# Reading a nanobody interface on ribosomal protein bS16

A glutamate on one of the target's strands sits at the heart of this site, with aromatic and aliphatic side chains from the nanobody gathered around its charge. The target is bS16, a protein of the bacterial small ribosomal subunit.

Target sequence: MAVSIRFRRGGRRNRAFYRIVVADSRSPRDGKFIENIGYYDPLPDPEVVEIKKDRMIYWLEKGAQPTSNLKSILKRNKIWQELQLQLKNSEVKSNQEESVETGMDTEPRVETEVETEQGGYDD

Starting nanobody (VHH): EVQLVESGGGVVQPGGSLRLSCAASGFTFDFVWMYWYRQAAGIERELIAAINFDGYAKYVDSVKGRFTISRDNSENTMYLQMNSLRAEDTGLYYCARFDLDDDSSRDDPPYYSWGQGTLVTVSS

Structure prediction before any mutation:
């Protein structure tokens, strides 16, 4: 039942990379996983880190726990700060930032009219 | 289908400037990182800049301070402003995105979608 977000090693023995996966906390590090939501390649400078933002937010809202290593990498790449801002905004960021094309905001109003259109099916 | 179309390449003298554009379609642009790679003759493509979905940018050391990556999510377009160009910047410049939807093999990196490339030539 407990779910973590962590690295899963990939690649060849002299060219490793990591997928960022959601997995049962009891699963082995490189074992089965629920969903692949990102990619981390430590070899380039700068390092490459990518996540599916909507999937990461979904799992964080469900209580998934990122490992400390993942969290650290997300922080130094300015991803963690954006994720936390998005989570705050879904709680009631209160600023109806109307700027719909900014990558930080999901909906400007408290009631999320566009989101209601998407989820207006009474999920 | 994903399409990435680069433009803005050309011939420029050392010290000059160019601005590359990448028009994107076929995916949700504002949910993904976007990348610029370049390829000099006889060399593998190399990452030069990346920009995340909210505009945070990273660069390799050789272009830091000279190149600026940016994106306009409302236009589904990414840009690369290149200043203080040098002869070693000559190459074919590609925009790219990761395809994270299919993890077909754990031994291979995720697949990129690539544009056709735009040629930048820095010569006196």
């Amino acid at each position: 039942m407990a779910v973590s977000i962590r690295f899963r090693r990939g690649g060849r023995r002299n060219r490793a990379f990591y997928r960022i996966v959601v997995a049962d906390s009891r699963s082995p590090r490189d074992g089965k996983f629920i969903e692949n939501i990102g990619y981390y390649d430590p070899l380039p400078d700068p390092e490459v880190v990518e996540i599916k933002k909507d999937r990461m937010i979904y799992w964080l809202e469900k209580g998934a726990q990122p490992t400390s290593n993942l969290k650290s990498i997300l922080k130094r790449n300015k991803i963690w700060q954006e994720l936390q801002l998005q989570l705050k905004n879904s709680e009631v960021k209160s600023n109806q930032e109307e700027s719909v094309e900014t990558g930080m905001d999901t909906e400007p109003r408290v009631e999320t009219e566009v989101e209601t259109e998407q989820g207006g099916y009474d999920d | 289908e994903v399409q990435l179309v680069e433009s803005g390449g050309g011939v420029v003298q050392p010290g000059g400037s160019l601005r590359l554009s990448c028009a994107a379609s076929g995916f949700t642009f504002d949910f993904v990182w976007m990348y610029w790679y370049r390829q000099a003759a006889g060399i593998e493509r190399e990452l030069i800049a990346a920009i995340n979905f909210d505009g945070y940018a990273k660069y390799v050391d050789s272009v830091k301070g000279r190149f600026t990556i940016s994106r306009d999510n409302s236009e589904n377009t990414m840009y690369l402003q290149m200043n203080s160009l040098r002869a070693e910047d000559t190459g074919l410049y590609y925009c790219a995105r990761f395809d994270l939807d299919d993890d077909s093999s754990r031994d291979d990196p995720p697949y990129y979608s690539w544009g056709q490339g735009t040629l930048v030539t820095v010569s006196s």

Every structure here is modeled, and every verdict on binding is computed rather than measured. Numbering is sequential along each chain and follows no antibody scheme. All changes are in the binder, and each trial is compared with the current lead, initially the starting design.

## CDR1, CDR2 and the target's glutamates

Trial 1 changes N to T at position 52 and D to P at position 54, both in CDR2. N52 grazes target N77 and K78, while D54 lies against the like-charged target E82. Predicted affinity decreases, and the variant has no reliable pose. Proline removes the charge conflict but may distort the loop, though the threonine could also be responsible.

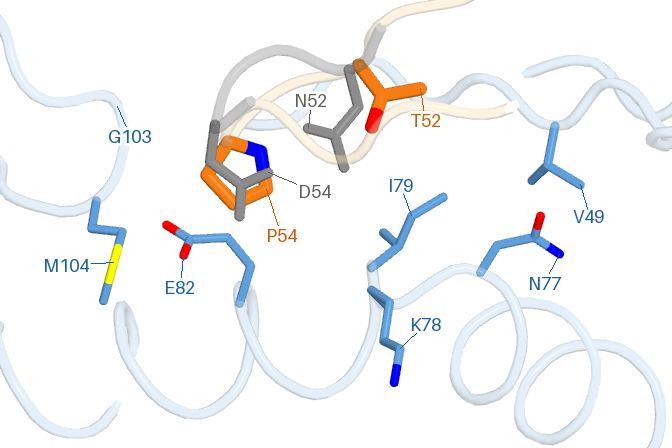
N to T at position 52 and D to P at position 54 near target N77, K78 and E82, with old side chains gray, new ones orange and target residues blue. Only one of the repeated predictions is pictured each time, with dashes for its possible hydrogen bonds; the description keeps to bonds found in a majority of the models.

Trial 2 pairs W to I at position 33 in CDR1 with D to G at position 108 in CDR3. W33 rests on target E50 and I79 and makes a backbone hydrogen bond to E50, while D108 only skims target R12, F17 and R19. The calculation disfavors the pair. It cannot place the binder confidently, so there are no contacts to explain why.

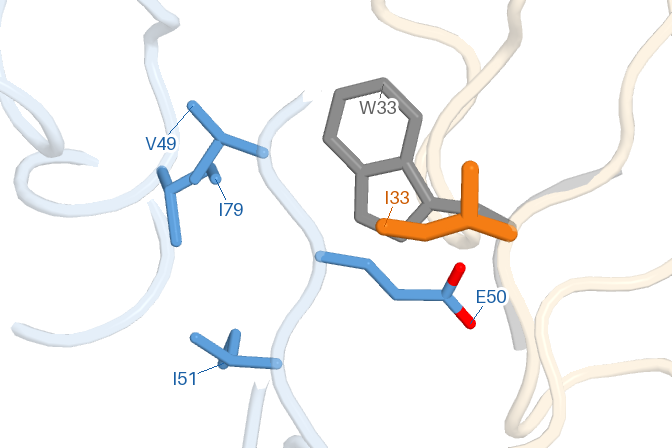
W to I at position 33, beside target E50 and I79.

Trial 3 replaces the same tryptophan, packed against target E50 and I79, with a single change: W to T at position 33. This is predicted to be about neutral, and the current lead stays. T33 hydrogen-bonds to target E50, so a small polar contact plausibly makes up for the lost ring packing.

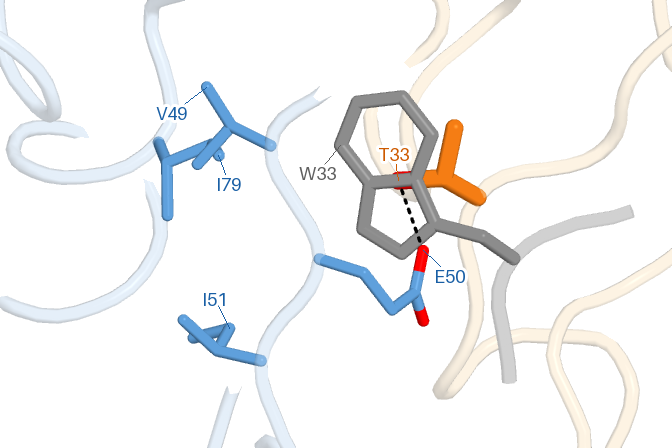
W to T at position 33, with target E50, I51 and I79.

Trial 4 combines Y to M at position 35 in CDR1 with S to N at position 105 in CDR3. Y35 leans on target V48 and hydrogen-bonds to E50, and S105 has a backbone hydrogen bond to target R19. The combination is expected to reduce affinity. No dependable pose emerges, but one suspect is methionine's lack of a hydroxyl for the glutamate.

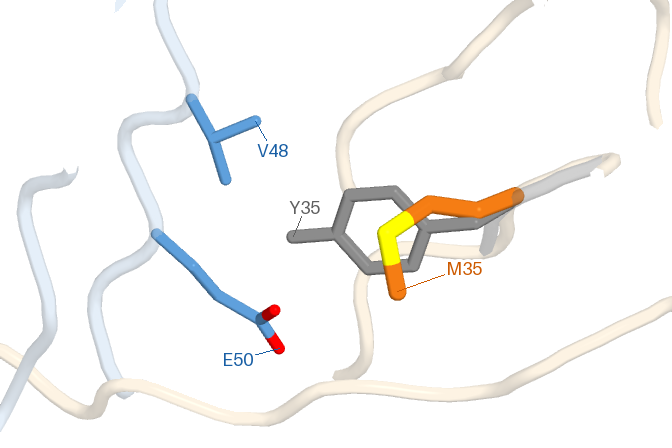
Y to M at position 35, next to target V48 and E50.

In trial 5, Y to H at position 35 comes with Y to W at position 59 in CDR2. Y35 engages target V48 and E50, whereas Y59 just brushes target P46. Predicted affinity falls, and the binding geometry is uncertain. Histidine can donate a hydrogen bond but may be too short here, although neither trial at position 35 isolates that change.

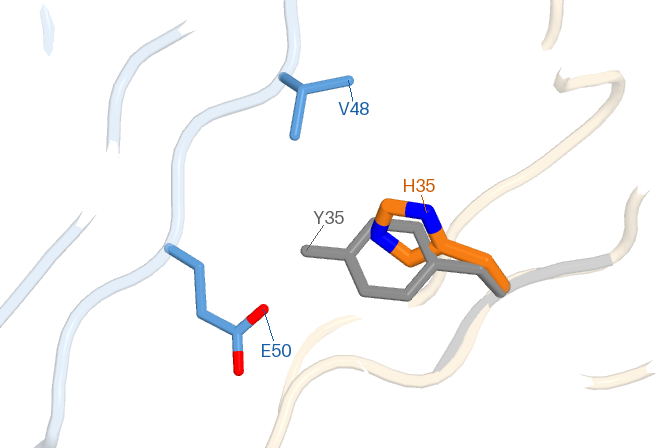
Y to H at position 35, next to target V48 and E50.

## CDR2 along the target's loops and helices

Trial 6 changes K to W at position 58 and D to L at position 103. K58 lies on target P46 and hydrogen-bonds to N77 and the backbone of E47, while D103, in CDR3, hardly reaches target R19 and F33. The pair is predicted to be deleterious, with no settled pose. A rigid indole probably cannot link those partners as lysine's amine does, though the leucine may contribute too.

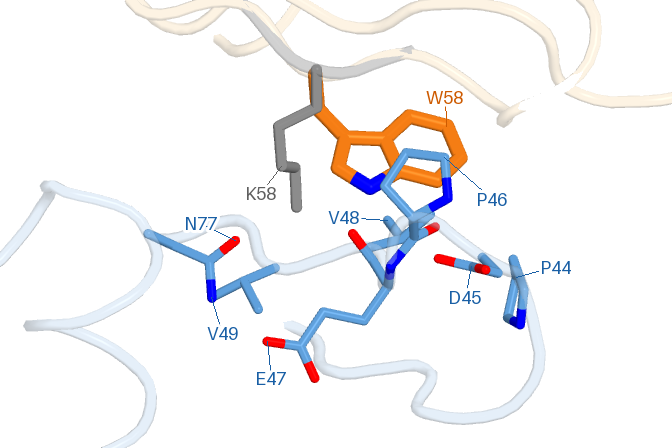
K to W at position 58, among target P46, E47 and N77.

Trial 7 makes Y to K at position 56 and Y to F at position 59. Y56 lies against target N77 and K78, and Y59 is at the edge of target P46. This variant is disfavored and cannot be placed reliably. Losing the ring at position 56, or bringing a positive charge near target K78, might account for it.

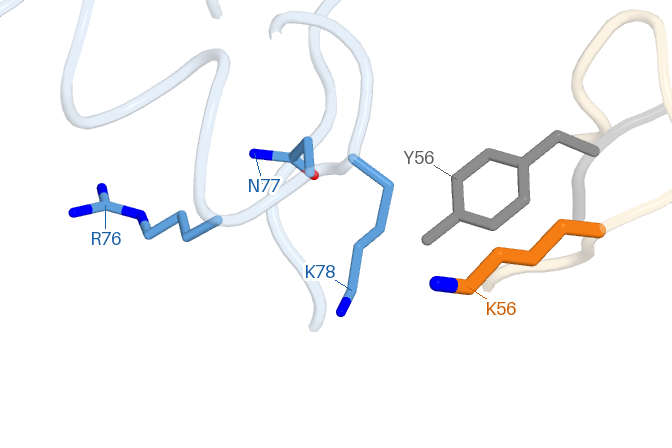
Y to K at position 56, facing target R76, N77 and K78.

Trial 8 brings the opposite charge, Y to E at position 56, along with D to R at position 107 in CDR3. Y56 covers target N77 and K78, while D107 lightly touches target G11, R12 and F17. Predicted affinity decreases, again without a trustworthy pose. Lost aromatic packing would fit both results at position 56 better than charge would, but each carries a second change.

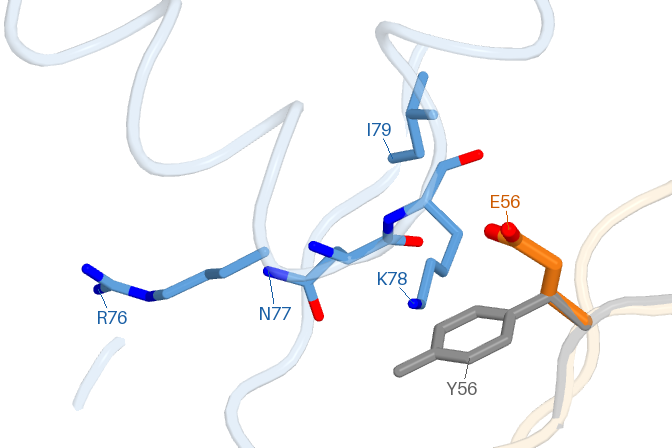
Y to E at position 56, facing target R76, N77 and K78.

Trial 9 joins F to P at position 53 with S to K at position 105. F53 nestles against target I51, K53 and E82, and S105 makes its backbone hydrogen bond to target R19. The changes are expected to reduce affinity, and the pose is unresolved. Proline gives up a broad nonpolar surface and lysine puts a positive charge near an arginine, so either could be costly.

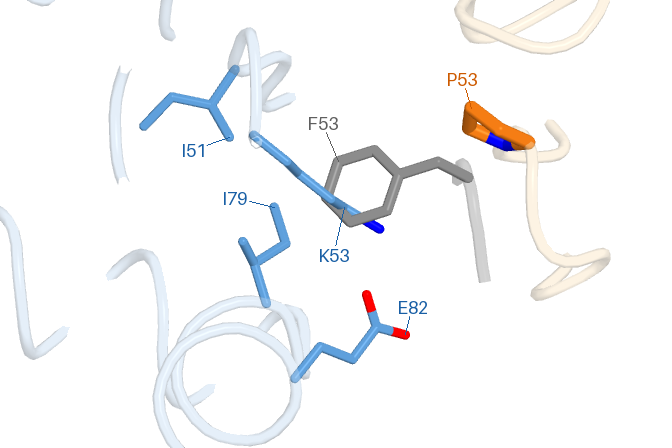
F to P at position 53, with target I51, K53 and E82.

## CDR3 and CDR1 across the strands

Trial 10 changes L to D at position 100 and P to M at position 109. L100 contacts target G38, E50 and K52, and P109 sits on target F17. The calculation disfavors this variant and finds no convincing placement. A carboxylate beside target E50 would probably be repelled, and methionine may loosen the loop.

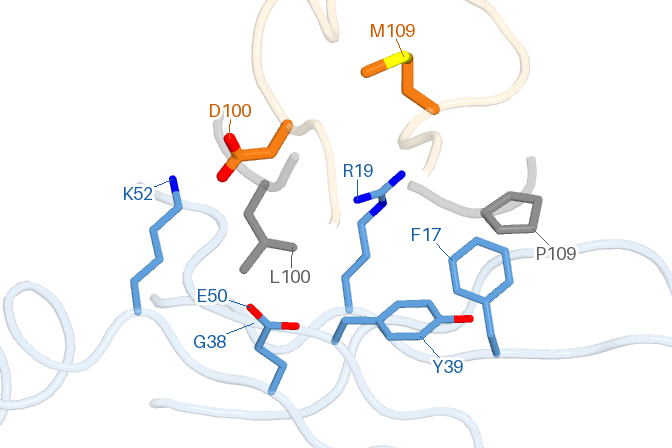
L to D at position 100 and P to M at position 109, with target F17, G38, E50 and K52.

Trial 11 is P to F at position 110, where the proline lies against the rings of target F17 and Y39. The change is predicted to be deleterious. There is no reliable pose to inspect, but the effect belongs to this position, suggesting that proline's compact shape or backbone restraint matters more than extra hydrophobic area.

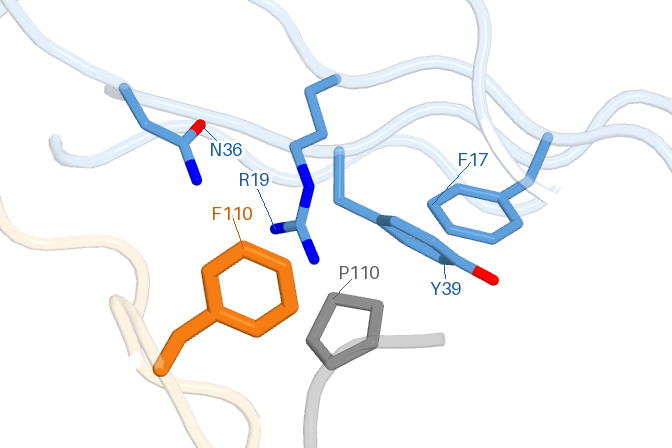
P to F at position 110, beside target F17 and Y39.

Trial 12 combines F to I at position 98 with D to G at position 108. F98 packs against target Y39, V48 and E50, while D108 has only glancing contact with target R12, F17 and R19. Predicted affinity increases, and both changes enter the current lead. I98 still meets target Y39, and G108 gains a backbone hydrogen bond to target R19. Less crowding or a more flexible loop could help, but glycine also appears in the disfavored trial 2, and neither change can take sole credit.

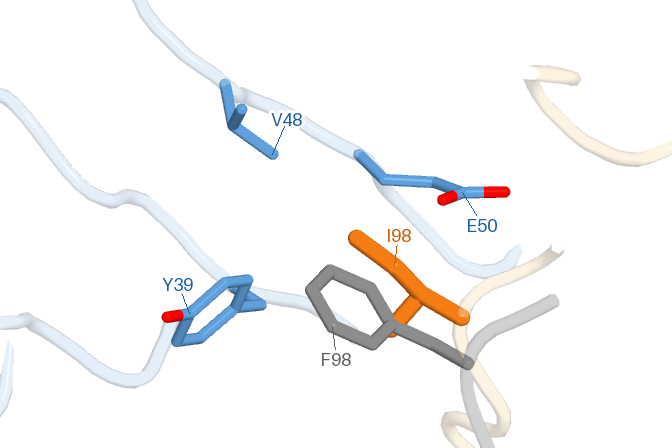
F to I at position 98, with target Y39, V48 and E50.

Trial 13 makes W to T at position 33 and G to L at position 108. W33 contacts target E50 and I79, and G108 has the backbone bond to target R19. The pair is favored by the calculation and becomes the current lead. T33 keeps the backbone hydrogen bond to target E50 and also bonds through its side chain. L108 merely grazes target F17, while binder F53 regains its starting contact with target I51. The smaller threonine may let the loops settle differently, but it is neutral alone in trial 3, so the gain may depend on L108 or I98.

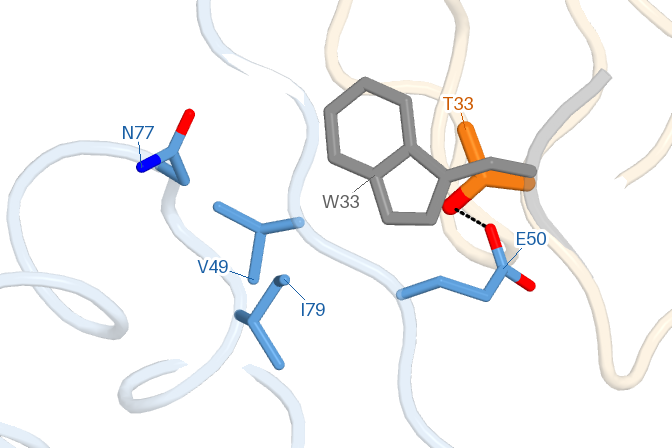
W to T at position 33, near target E50, N77 and I79.

## Around target P46 and E82

Trial 14 changes Y to A at position 59 and Y to F at position 112 in CDR3. These tyrosines only brush target P46 and V48, respectively. Predicted affinity decreases. A59 still skims target P46, F112 has no consistent contact, and binder P110 picks up target R19. These contacts do not explain the loss, and the tyrosines may instead support the nanobody's own structure.

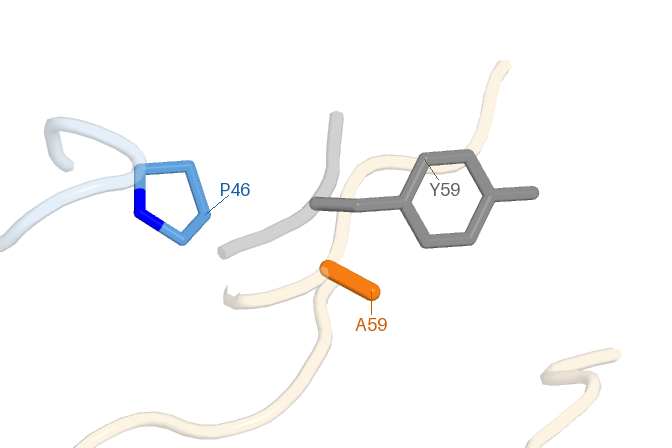
Y to A at position 59, near target P46.

Trial 15 pairs K to H at position 58 with P to S at position 109. K58 links target P46, E47 and N77, and P109 now rests on both target F17 and Y39. Predicted affinity drops sharply, leaving no credible pose. Histidine lacks lysine's reach and serine lacks proline's nonpolar ring, so separate parts of the interface may be undermined together.

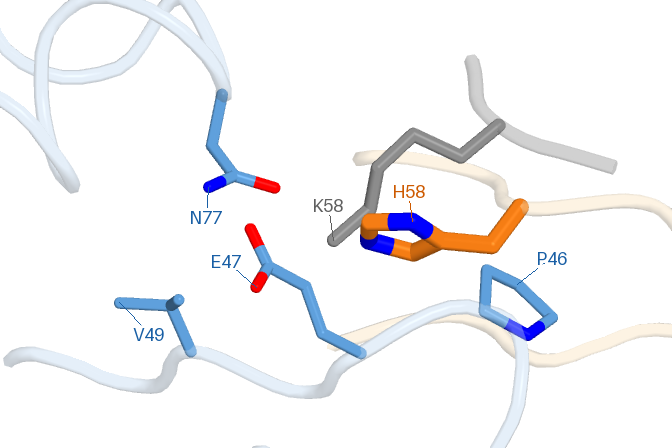
K to H at position 58, among target P46, E47 and N77.

Trial 16 is D to S at position 54, where the aspartate presses close to target E82. The change is expected to enhance affinity and is kept. S54 still touches E82 and adds a hydrogen bond to the backbone of target K78, while binder F53 gains contact with target L83. The likely reason is that a small neutral hydroxyl relieves repulsion while supplying a donor.

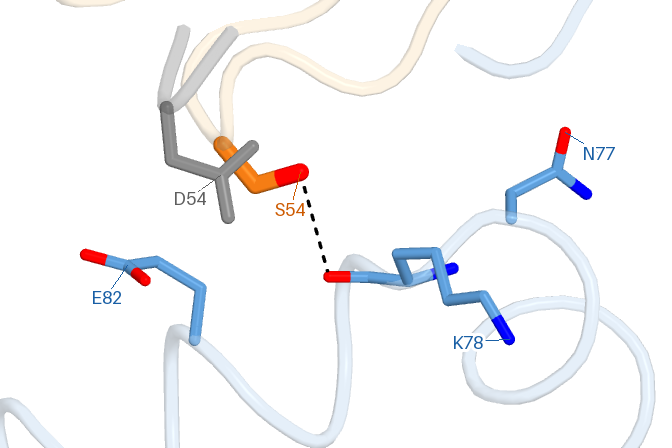
D to S at position 54, with target N77, K78 and E82.

## The interface as a whole

The best design comes from trial 16 and carries T33, S54, I98 and L108. Its predicted binding is far better than that of the starting design, and its interface is modeled with confidence. In this model, I98 also touches target E50, and L108 makes a backbone hydrogen bond to target R19.

Final sequence: EVQLVESGGGVVQPGGSLRLSCAASGFTFDFVTMYWYRQAAGIERELIAAINFSGYAKYVDSVKGRFTISRDNSENTMYLQMNSLRAEDTGLYYCARIDLDDDSSRDLPPYYSWGQGTLVTVSS

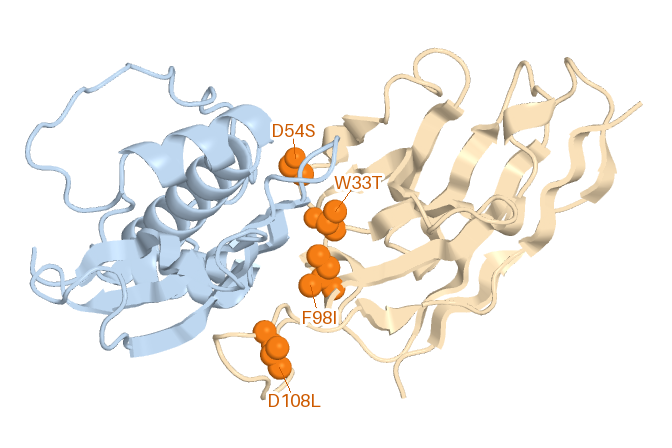
The final complex, with the target pale blue, the binder pale orange and side chains that differ from the start as orange spheres.

The predictions favor a binder that offers target E50 hydroxyl groups from T33 and Y35, with aliphatic packing from I98 and L100 alongside. In CDR2 they favor aromatic rings at positions 53 and 56, a small neutral donor at 54, and a long lysine at 58 reaching target E47 and N77. In CDR3, compact prolines at 109 and 110 suit the patch formed by target F17 and Y39. Binder D101 forms a salt bridge with target K52, although no trial tests it.

The clearest preferences, from single changes, are serine over aspartate at 54 and proline over phenylalanine at 110. Paired changes argue more tentatively against prolines at 53 or 54, a charge at 56, an acid at 100, and the loss of Y35, K58 or P109.